# Nanobody variants against a Dependentiae GIY-YIG nuclease family protein

The target was a GIY-YIG nuclease family protein from a Dependentiae bacterium.

Target sequence: MEFYLYILKCNDESYYIGHTENLEKRVSEHNEGLYKCYTFNRRPLKLVYTEKFTSRLEALTAERKIKKWTRQKKERLIMFGWKSFIK

Starting nanobody, numbered sequentially rather than by an antibody scheme: QVQLVESGGGLVQAGGSLRLSCVVSGSISNPYVMGWYRQAPGKQRELVAAILDSGTTDYVDSVKGRFTISKDNAKKTVYLQMNSLKPEDTADYFCNLKIASYLIRQVWGQGTQVTVSS

This is the structural model for those sequences.
Amino acid sequence: MEFYLYILKCNDESYYIGHTENLEKRVSEHNEGLYKCYTFNRRPLKLVYTEKFTSRLEALTAERKIKKWTRQKKERLIMFGWKSFIK
Amino acid sequence: QVQLVESGGGLVQAGGSLRLSCVVSGSISNPYVMGWYRQAPGKQRELVAAILDSGTTDYVDSVKGRFTISKDNAKKTVYLQMNSLKPEDTADYFCNLKIASYLIRQVWGQGTQVTVSS
Repeated sequence: MEFYLYILKCNDESYYIGHTENLEKRVSEHNEGLYKCYTFNRRPLKLVYTEKFTSRLEALTAERKIKKWTRQKKERLIMFGWKSFIK
Repeated sequence: QVQLVESGGGLVQAGGSLRLSCVVSGSISNPYVMGWYRQAPGKQRELVAAILDSGTTDYVDSVKGRFTISKDNAKKTVYLQMNSLKPEDTADYFCNLKIASYLIRQVWGQGTQVTVSS
């Protein structure tokens, strides 16, 4: 089973980071307004980054890390990918 | 259908300059990342420079200060200005777009060869 870290670009140019087992469903639910959270008033949302992990813990750990990053570092992730940040 | 056509490669002496162009054809959504990759013989393809739809750019360390990525949205063209070229820059250079919506699509060009002689 695969777990996805994802980044959505909101209509106010901010980024939302999450994880899911089903990217298409999760992105659709955000855009349909099913979640009363950060993204609700910032729709439409665009999927700008995904990364696959083999465990939920790895995806969640990556999510927690990335949420604390500067905008510049998040944008470098979007451009250069996850491998550019691991050794 | 989206197609990318690179041009501007060639043979140049060390210290010289080249400008690569990538013309985007077809009906597309606004791409969110445009980039230039390169691949030298026997090596893996590596991202060299990228530009976001916002205009924010970033580069691999080995080309910072020498290469500049830019775009012209009206002409649907992405450029790579390469200055102070070194023999180590010799590679096939490929344009890449990432198109965002509810999923992510990538489109690759055919490549253009850059050869830098000493």

All structures and binding changes were computed, not measured, and reflect how a prediction rated each variant's interface.

## Tyrosine 102 to methionine, leucine 103 to isoleucine, isoleucine 104 to tyrosine

In the binder's CDR3, Tyr102 and Leu103 grazed the target, while Ile104 lay against target Leu47, Val48 and Tyr49. The replacements were predicted to be tolerated without gain, so the start remained the running best. Met102 met target Ser28 and Asn31, Ile103 reached target Glu24, and Tyr104 added target Thr50. A lost hydrogen bond to target Arg76 may have offset this packing.

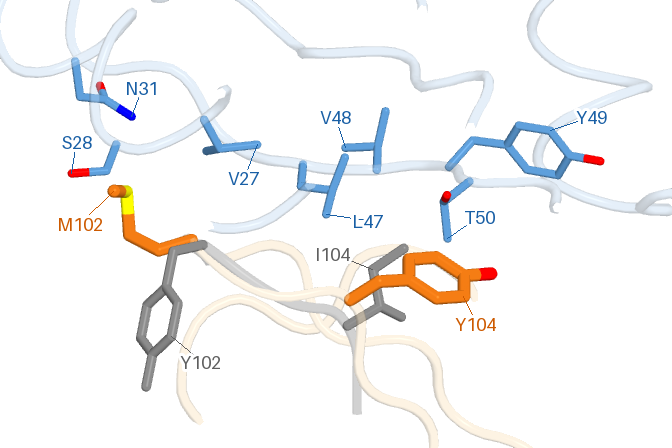
Isoleucine 104 to tyrosine and tyrosine 102 to methionine (old gray, new orange), with target Ser28, Asn31 and Leu47 through Thr50 in blue. The close-ups each come from a single predicted structure, whose polar contacts are dashed; a bond that most other predictions lack is treated as absent in the text.

## Aspartate 53 to tryptophan, alanine 100 to lysine, serine 101 to aspartate

Asp53 in CDR2 formed a salt bridge with target Lys9, Ala100 brushed target Lys46, and Ser101 shared a backbone hydrogen bond with target Leu47. This variant came out far behind in the prediction. It could not be placed reliably, leaving no contacts to explain why.

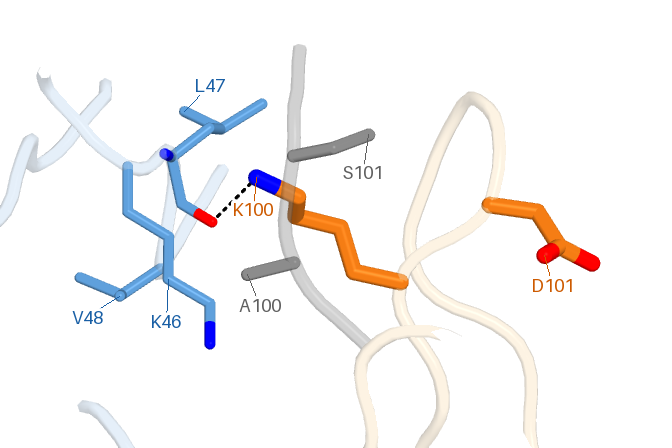
Alanine 100 to lysine and serine 101 to aspartate, with target Lys46 through Val48.

## Tyrosine 32 to phenylalanine, serine 101 to glycine

Tyr32 in CDR1 rested on target Val48 and Ile78 and hydrogen-bonded to the former's backbone; Ser101 bonded to target Leu47. The pair was predicted to boost binding and was carried forward. Phe32 kept the packing and Gly101 the backbone bond, while Ala100 settled against target Lys46 and Tyr102 against target Val27 and Ser28. Glycine's flexibility perhaps let CDR3 sit closer.

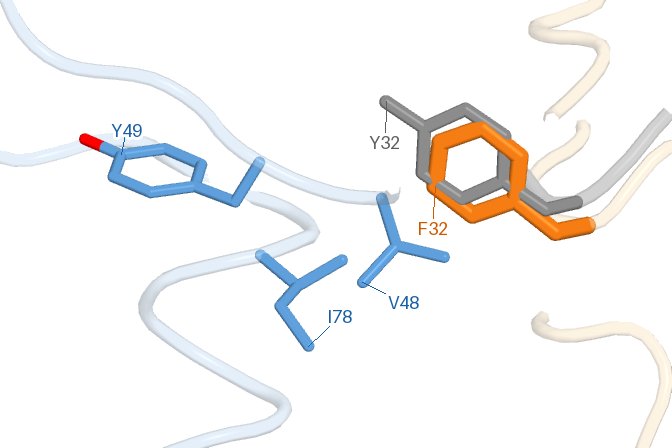
Tyrosine 32 to phenylalanine, with target Val48, Tyr49 and Ile78.

## Glycine 101 to arginine, tyrosine 102 to phenylalanine

Gly101 bonded to target Leu47, and Tyr102 covered the target helix at Val27, Ser28 and Asn31. The variant came out behind the running best in the prediction. Arg101 kept the bond, but Phe102 only skimmed the helix, a plausible cost.

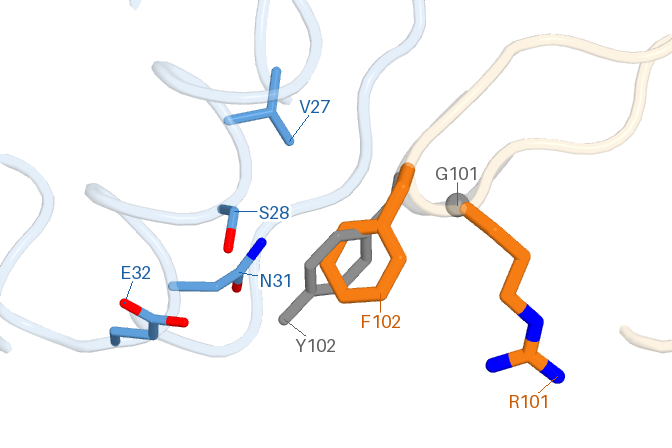
Glycine 101 to arginine and tyrosine 102 to phenylalanine, with target Val27, Ser28 and Asn31.

## Phenylalanine 32 to glycine, tyrosine 59 to histidine, glycine 101 to proline

Phe32 covered target Val48 and Ile78, while the backbones of Tyr59 (CDR2) and Gly101 bonded to target Arg76 and Leu47. These replacements were predicted to be severely damaging. That packing, both bonds and the bridge to target Lys9 disappeared. Glycine's missing side chain and proline's rigidity probably contributed.

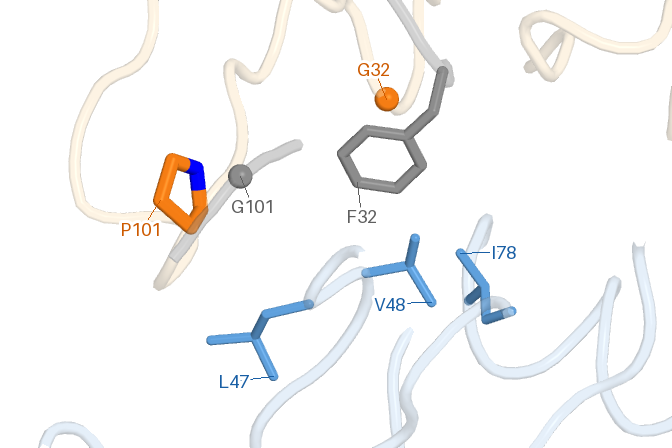
Phenylalanine 32 to glycine and glycine 101 to proline, with target Leu47, Val48 and Ile78.

## Phenylalanine 32 to leucine, tyrosine 59 to threonine, tyrosine 102 to arginine

Phe32 touched target Val48 and Ile78, Tyr59 bonded to target Arg76, and Tyr102 lay around target Ser28. The combination was predicted to diminish binding. Arg102 gained a salt bridge with target Glu24, apparently too little compensation: Leu32 left target Ile78, and polar links to target Lys9, Leu47 and Arg76 broke.

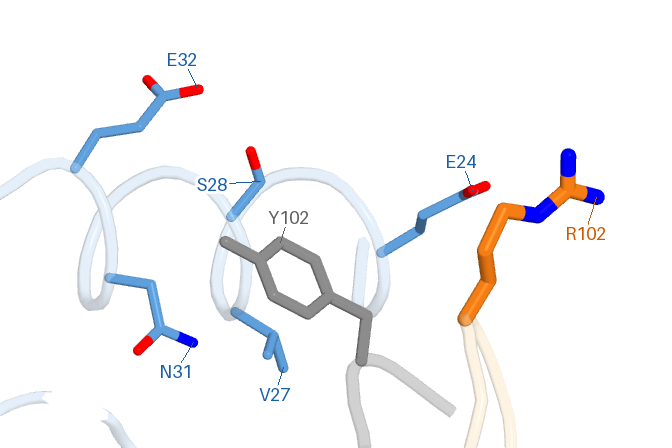
Tyrosine 102 to arginine, with target Glu24, Val27, Ser28 and Asn31.

## Serine 54 to arginine, aspartate 58 to glycine, leucine 103 to glutamate

In CDR2, Ser54 had no steady partner, while Asp58 bridged to target Arg76 and touched target Met79 and Phe80. Leu103 grazed target Leu47. This variant came out ahead in the prediction and became the running best. Target Glu75 gained a salt bridge from Arg54 and a hydrogen bond from Thr56. These may have outweighed the lost Asp58 contacts and Arg54's closeness to target Arg71; Glu103 stayed peripheral.

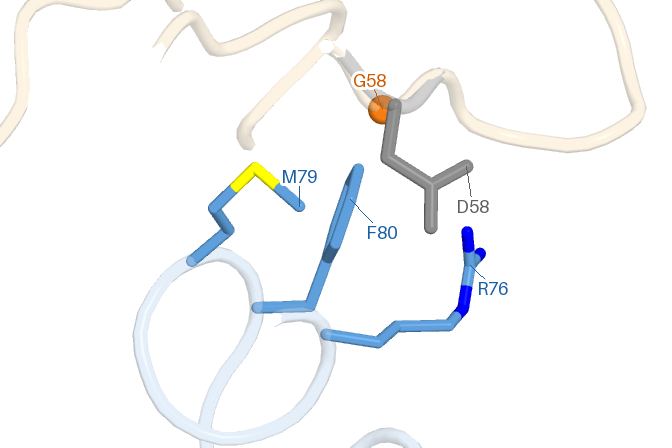
Aspartate 58 to glycine, with target Arg76, Met79 and Phe80.

## Arginine 54 to serine, glycine 101 to threonine

Arg54 paired with target Glu75, and Gly101 with target Leu47. Replacing them was predicted to diminish binding sharply. Both links vanished, along with Thr56's hydrogen bond. Serine lacked arginine's reach and charge, and branched threonine may have distorted the backbone pairing.

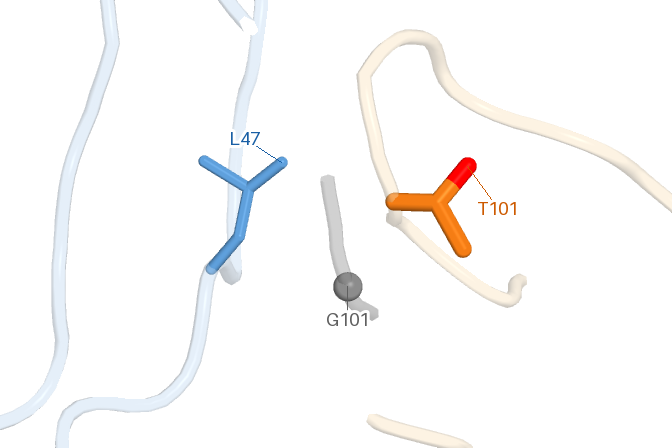
Glycine 101 to threonine near target Leu47, with the old binder overlaid on the new pose.

## Valine 33 to threonine, glycine 101 to leucine, tyrosine 102 to glycine

Val33 in CDR1 brushed target Ile78 and Met79, Gly101 bonded to target Leu47, and Tyr102 covered the target's Ser28 helix. The prediction put this variant behind. Thr33 remained marginal, while Leu101 lost the bond and Gly102 the helix, suggesting a loosened CDR3.

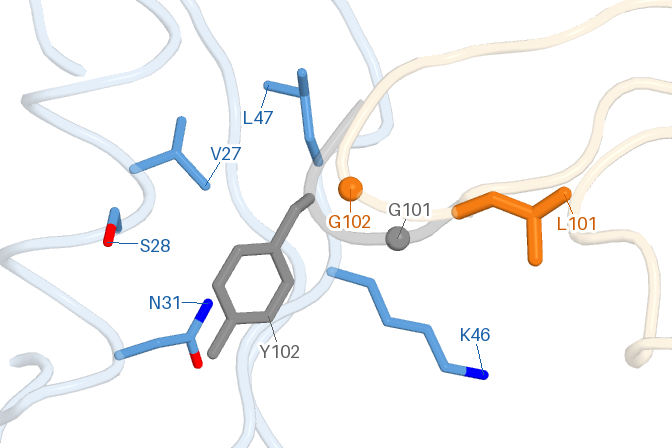
Glycine 101 to leucine and tyrosine 102 to glycine, with target Val27, Ser28 and Leu47.

## Tyrosine 102 to phenylalanine, isoleucine 104 to histidine

Tyr102 touched target Val27, Ser28 and Asn31, and Ile104 the target strand from Leu47 to Tyr49. The pair was predicted to be damaging. Phe102 shifted to target Glu24, Val27 and Leu47, and His104 met only target Thr50. Losing hydrophobic cover of the strand probably mattered.

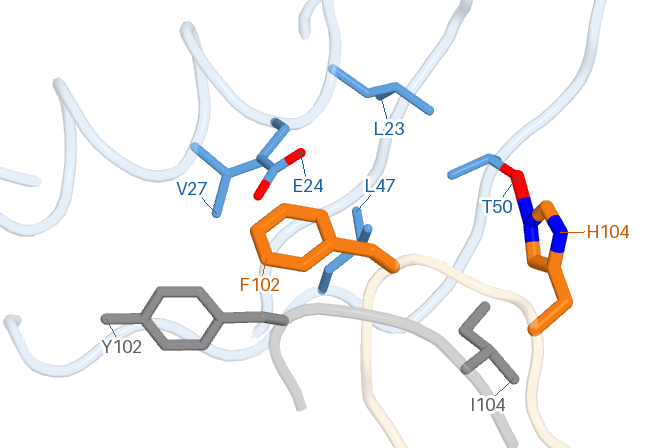
Tyrosine 102 to phenylalanine and isoleucine 104 to histidine near target Glu24, Leu47 and Thr50, with the old binder overlaid on the new pose.

## Leucine 52 to phenylalanine, glycine 101 to arginine, isoleucine 104 to leucine

Leu52 in CDR2 sat against target Glu75 and Met79, while Gly101 and Ile104 held the target strand. In the prediction, this variant fell far behind. Phe52 added target Ile78 and Arg101 kept its bond, but Leu104 lost target Tyr49, Tyr102 lost target Ser28, and Thr56's hydrogen bond broke. Added bulk may have displaced both loops.

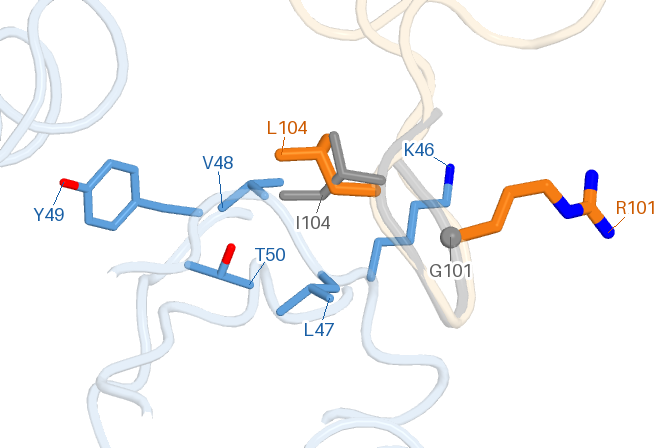
Glycine 101 to arginine and isoleucine 104 to leucine, with target Lys46 through Thr50.

## Glutamate 103 to lysine, arginine 105 to tyrosine

In CDR3, Glu103 scarcely reached target Leu47, and Arg105 had no lasting contact. Predicted binding was essentially unchanged, and the running best stood. Tyr105 stayed clear, while Lys103 formed a salt bridge with target Glu24, perhaps too peripheral to help.

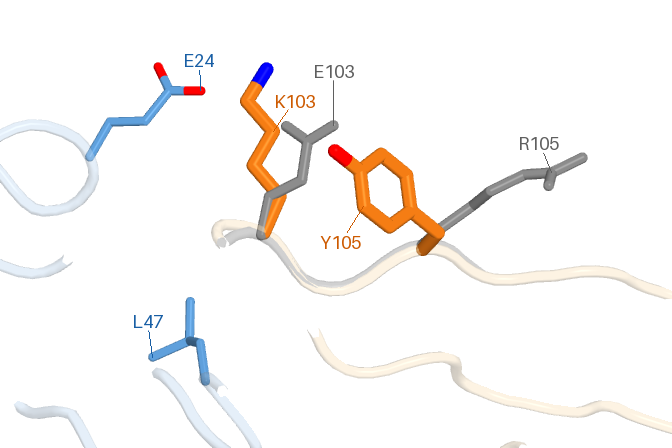
Glutamate 103 to lysine and arginine 105 to tyrosine, with target Glu24 and Leu47.

## Valine 33 to glutamine, tyrosine 59 to phenylalanine, tyrosine 102 to glutamine

Val33 grazed target Ile78 and Met79, Tyr59 bonded to target Arg76, and Tyr102 lay on the target's Ser28 helix. The set was predicted to be advantageous and became the running best. Gln33 packed against target Met79, Phe59 kept the backbone bond, and Gln102 hydrogen-bonded to target Ser28 and the backbone of target Glu24. These gains plausibly compensated for Arg54 trading its salt bridge for contact with target Glu13.

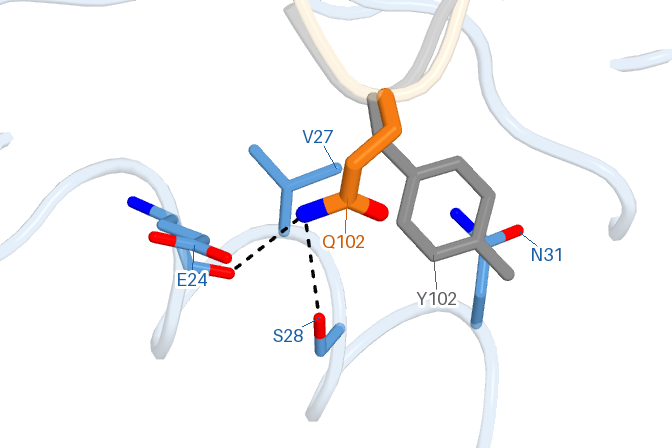
Tyrosine 102 to glutamine, with target Glu24, Val27, Ser28 and Asn31.

## Aspartate 53 to glutamate, threonine 56 to lysine, glycine 101 to glutamine

Asp53 bridged to target Lys9, Thr56 hydrogen-bonded to target Glu75, and Gly101 paired with target Leu47. The replacements were predicted to diminish binding greatly. Glu53 and Gln101 preserved their links, but Lys56 lost its bond and the binder shifted, possibly to accommodate three longer side chains.

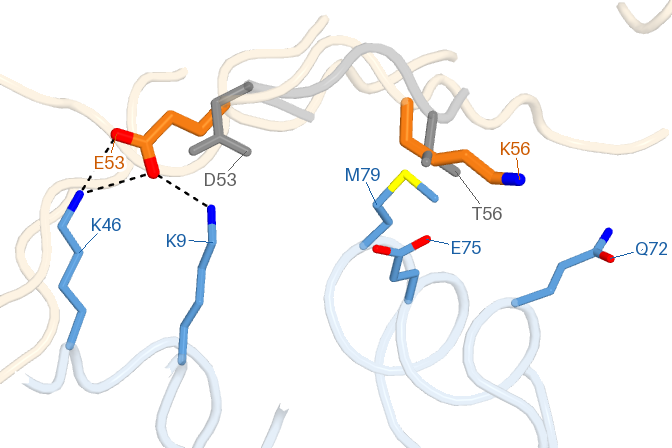
Aspartate 53 to glutamate and threonine 56 to lysine, with target Lys9, Gln72 and Glu75.

## Phenylalanine 59 to isoleucine, glycine 101 to valine, glutamate 103 to glutamine

Phe59 and Gly101 made backbone bonds to target Arg76 and Leu47, and Glu103 brushed the latter. This variant came out behind in the prediction. Both bonds went, as did Gln102's to target Ser28, while Gln103 remained marginal. Branching near the backbone may have suited neither position 59 nor 101.

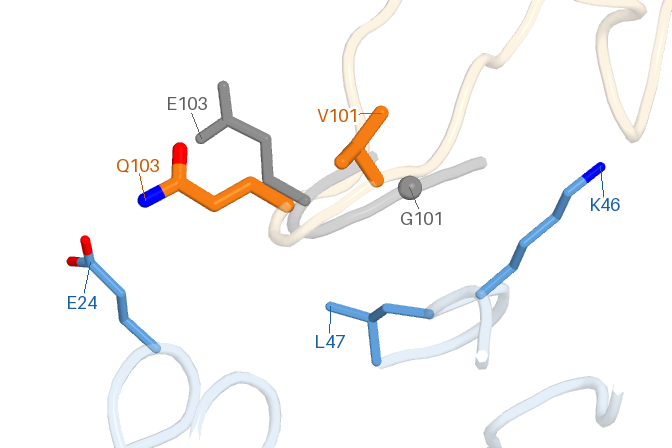
Glycine 101 to valine and glutamate 103 to glutamine, with target Glu24, Lys46 and Leu47.

## Aspartate 53 to glutamate, glycine 58 to isoleucine

Asp53 paired with target Lys9, and Gly58 skimmed target Arg76, Met79 and Phe80. The pair was predicted to be highly damaging. Glu53 kept the bridge and Ile58 packed against all three neighbors, but Ala50 left target Met79, and Thr56 and Phe59 lost their hydrogen bonds. Isoleucine probably wedged CDR2 away.

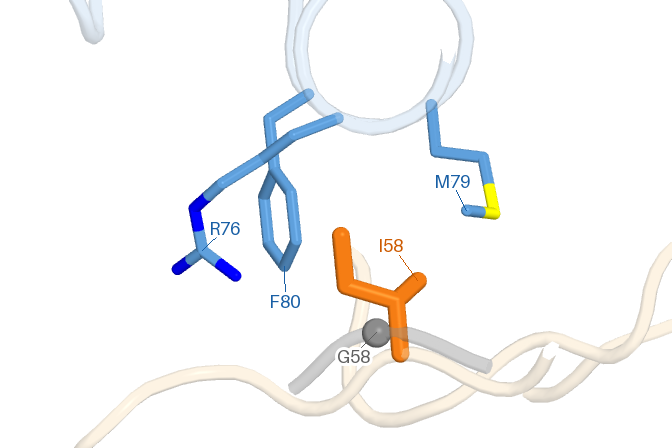
Glycine 58 to isoleucine, with target Arg76, Met79 and Phe80.

## Phenylalanine 32 to tyrosine, isoleucine 104 to phenylalanine

Phe32 rested on target Val48, and Ile104 spanned target Leu47 to Tyr49. These replacements were predicted to diminish binding. Tyr32 gained target Lys9 and Ile78 and a hydrogen bond to target Tyr15, but Phe104 retained only target Val48. Reduced strand coverage was a likely cost.

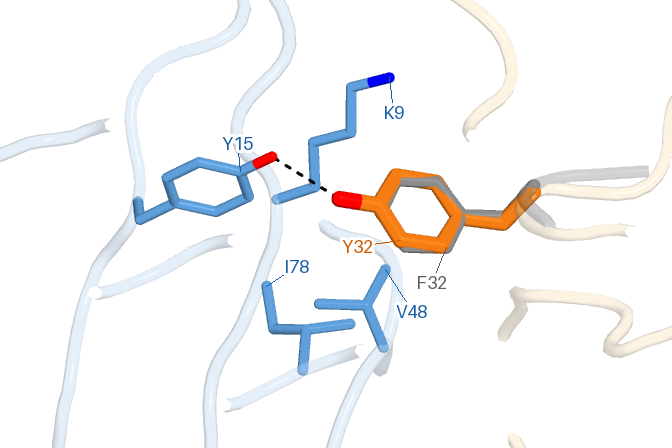
Phenylalanine 32 to tyrosine, with target Lys9, Tyr15, Val48 and Ile78.

## Threonine 57 to histidine, phenylalanine 59 to tyrosine, glycine 101 to proline

Thr57 in CDR2 grazed target Met79, while Phe59 and Gly101 bonded to target Arg76 and Leu47. The prediction placed this variant far behind. His57 stayed marginal and Pro101 kept its bond, but Tyr59 lost its own, and the binder's framework Leu47 left target Met79. These modest losses did not fully explain the drop.

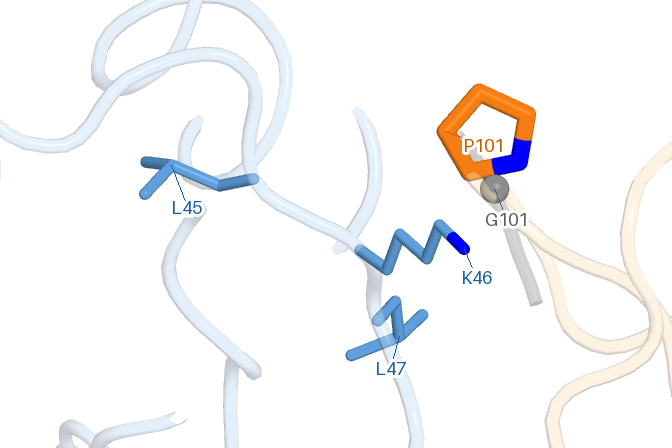
Glycine 101 to proline, with target Leu45, Lys46 and Leu47.

## Aspartate 53 to glutamine, threonine 57 to phenylalanine, glycine 58 to aspartate

Asp53 bridged to target Lys9, while Thr57 and Gly58 lightly touched target Met79. The set was predicted to be very damaging. The binder docked differently, with Gln53 bonding to target Thr50's backbone, Asp58 bridging to target Lys52, and Phe57 unengaged. Removing Asp53's charge may have released an anchor.

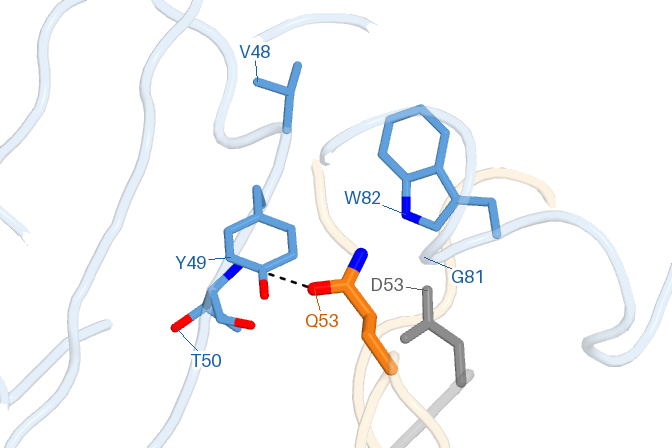
Aspartate 53 to glutamine near target Tyr49, Thr50 and Gly81, with the old binder overlaid on the new pose.

## The final design and what the predictions favored

The overall best was the variant that introduced Gln33, Phe59 and Gln102, while retaining the earlier Phe32, Gly101, Arg54, Gly58 and Glu103. It came out far ahead of the start in the prediction, with a confidently modelled interface.

Final sequence: QVQLVESGGGLVQAGGSLRLSCVVSGSISNPFQMGWYRQAPGKQRELVAAILDRGTTGFVDSVKGRFTISKDNAKKTVYLQMNSLKPEDTADYFCNLKIAGQEIRQVWGQGTQVTVSS

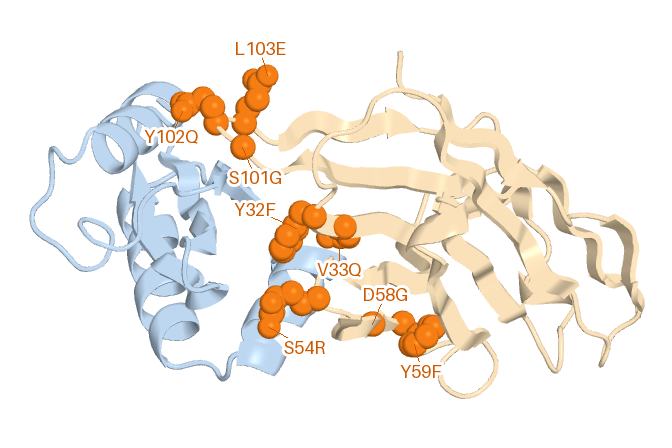
The final complex, with the target pale blue, the binder pale orange and replaced side chains as orange spheres.

No replacement was tested alone, so individual preferences remained inferences. Along the target's Lys46 to Tyr49 strand, the predictions favored hydrophobic Phe32 and Ile104 on the binder, with flexible Gly101 pairing backbone to backbone. Against the target's Glu24 to Ser28 stretch, they favored Gln102, which both packed and hydrogen-bonded.

On the target's Glu75 to Phe80 helix, binder Gln33, Leu47, Ala50 and Leu52 supplied packing, Thr56 and the Phe59 backbone supplied hydrogen bonds, and framework Asp61 bridged to target Arg76. Nearby, the predictions favored a short, acidic Asp53 facing target Lys9, a long Arg54 and a minimal Gly58.

They disfavored variants that replaced the binder's Gly101, Asp53 or Phe32, added bulk at 52 or 58, or shortened position 104's reach along the strand. New salt bridges to target Glu24 brought no predicted gain, and extra packing generally lost out when it came at the expense of existing hydrogen bonds.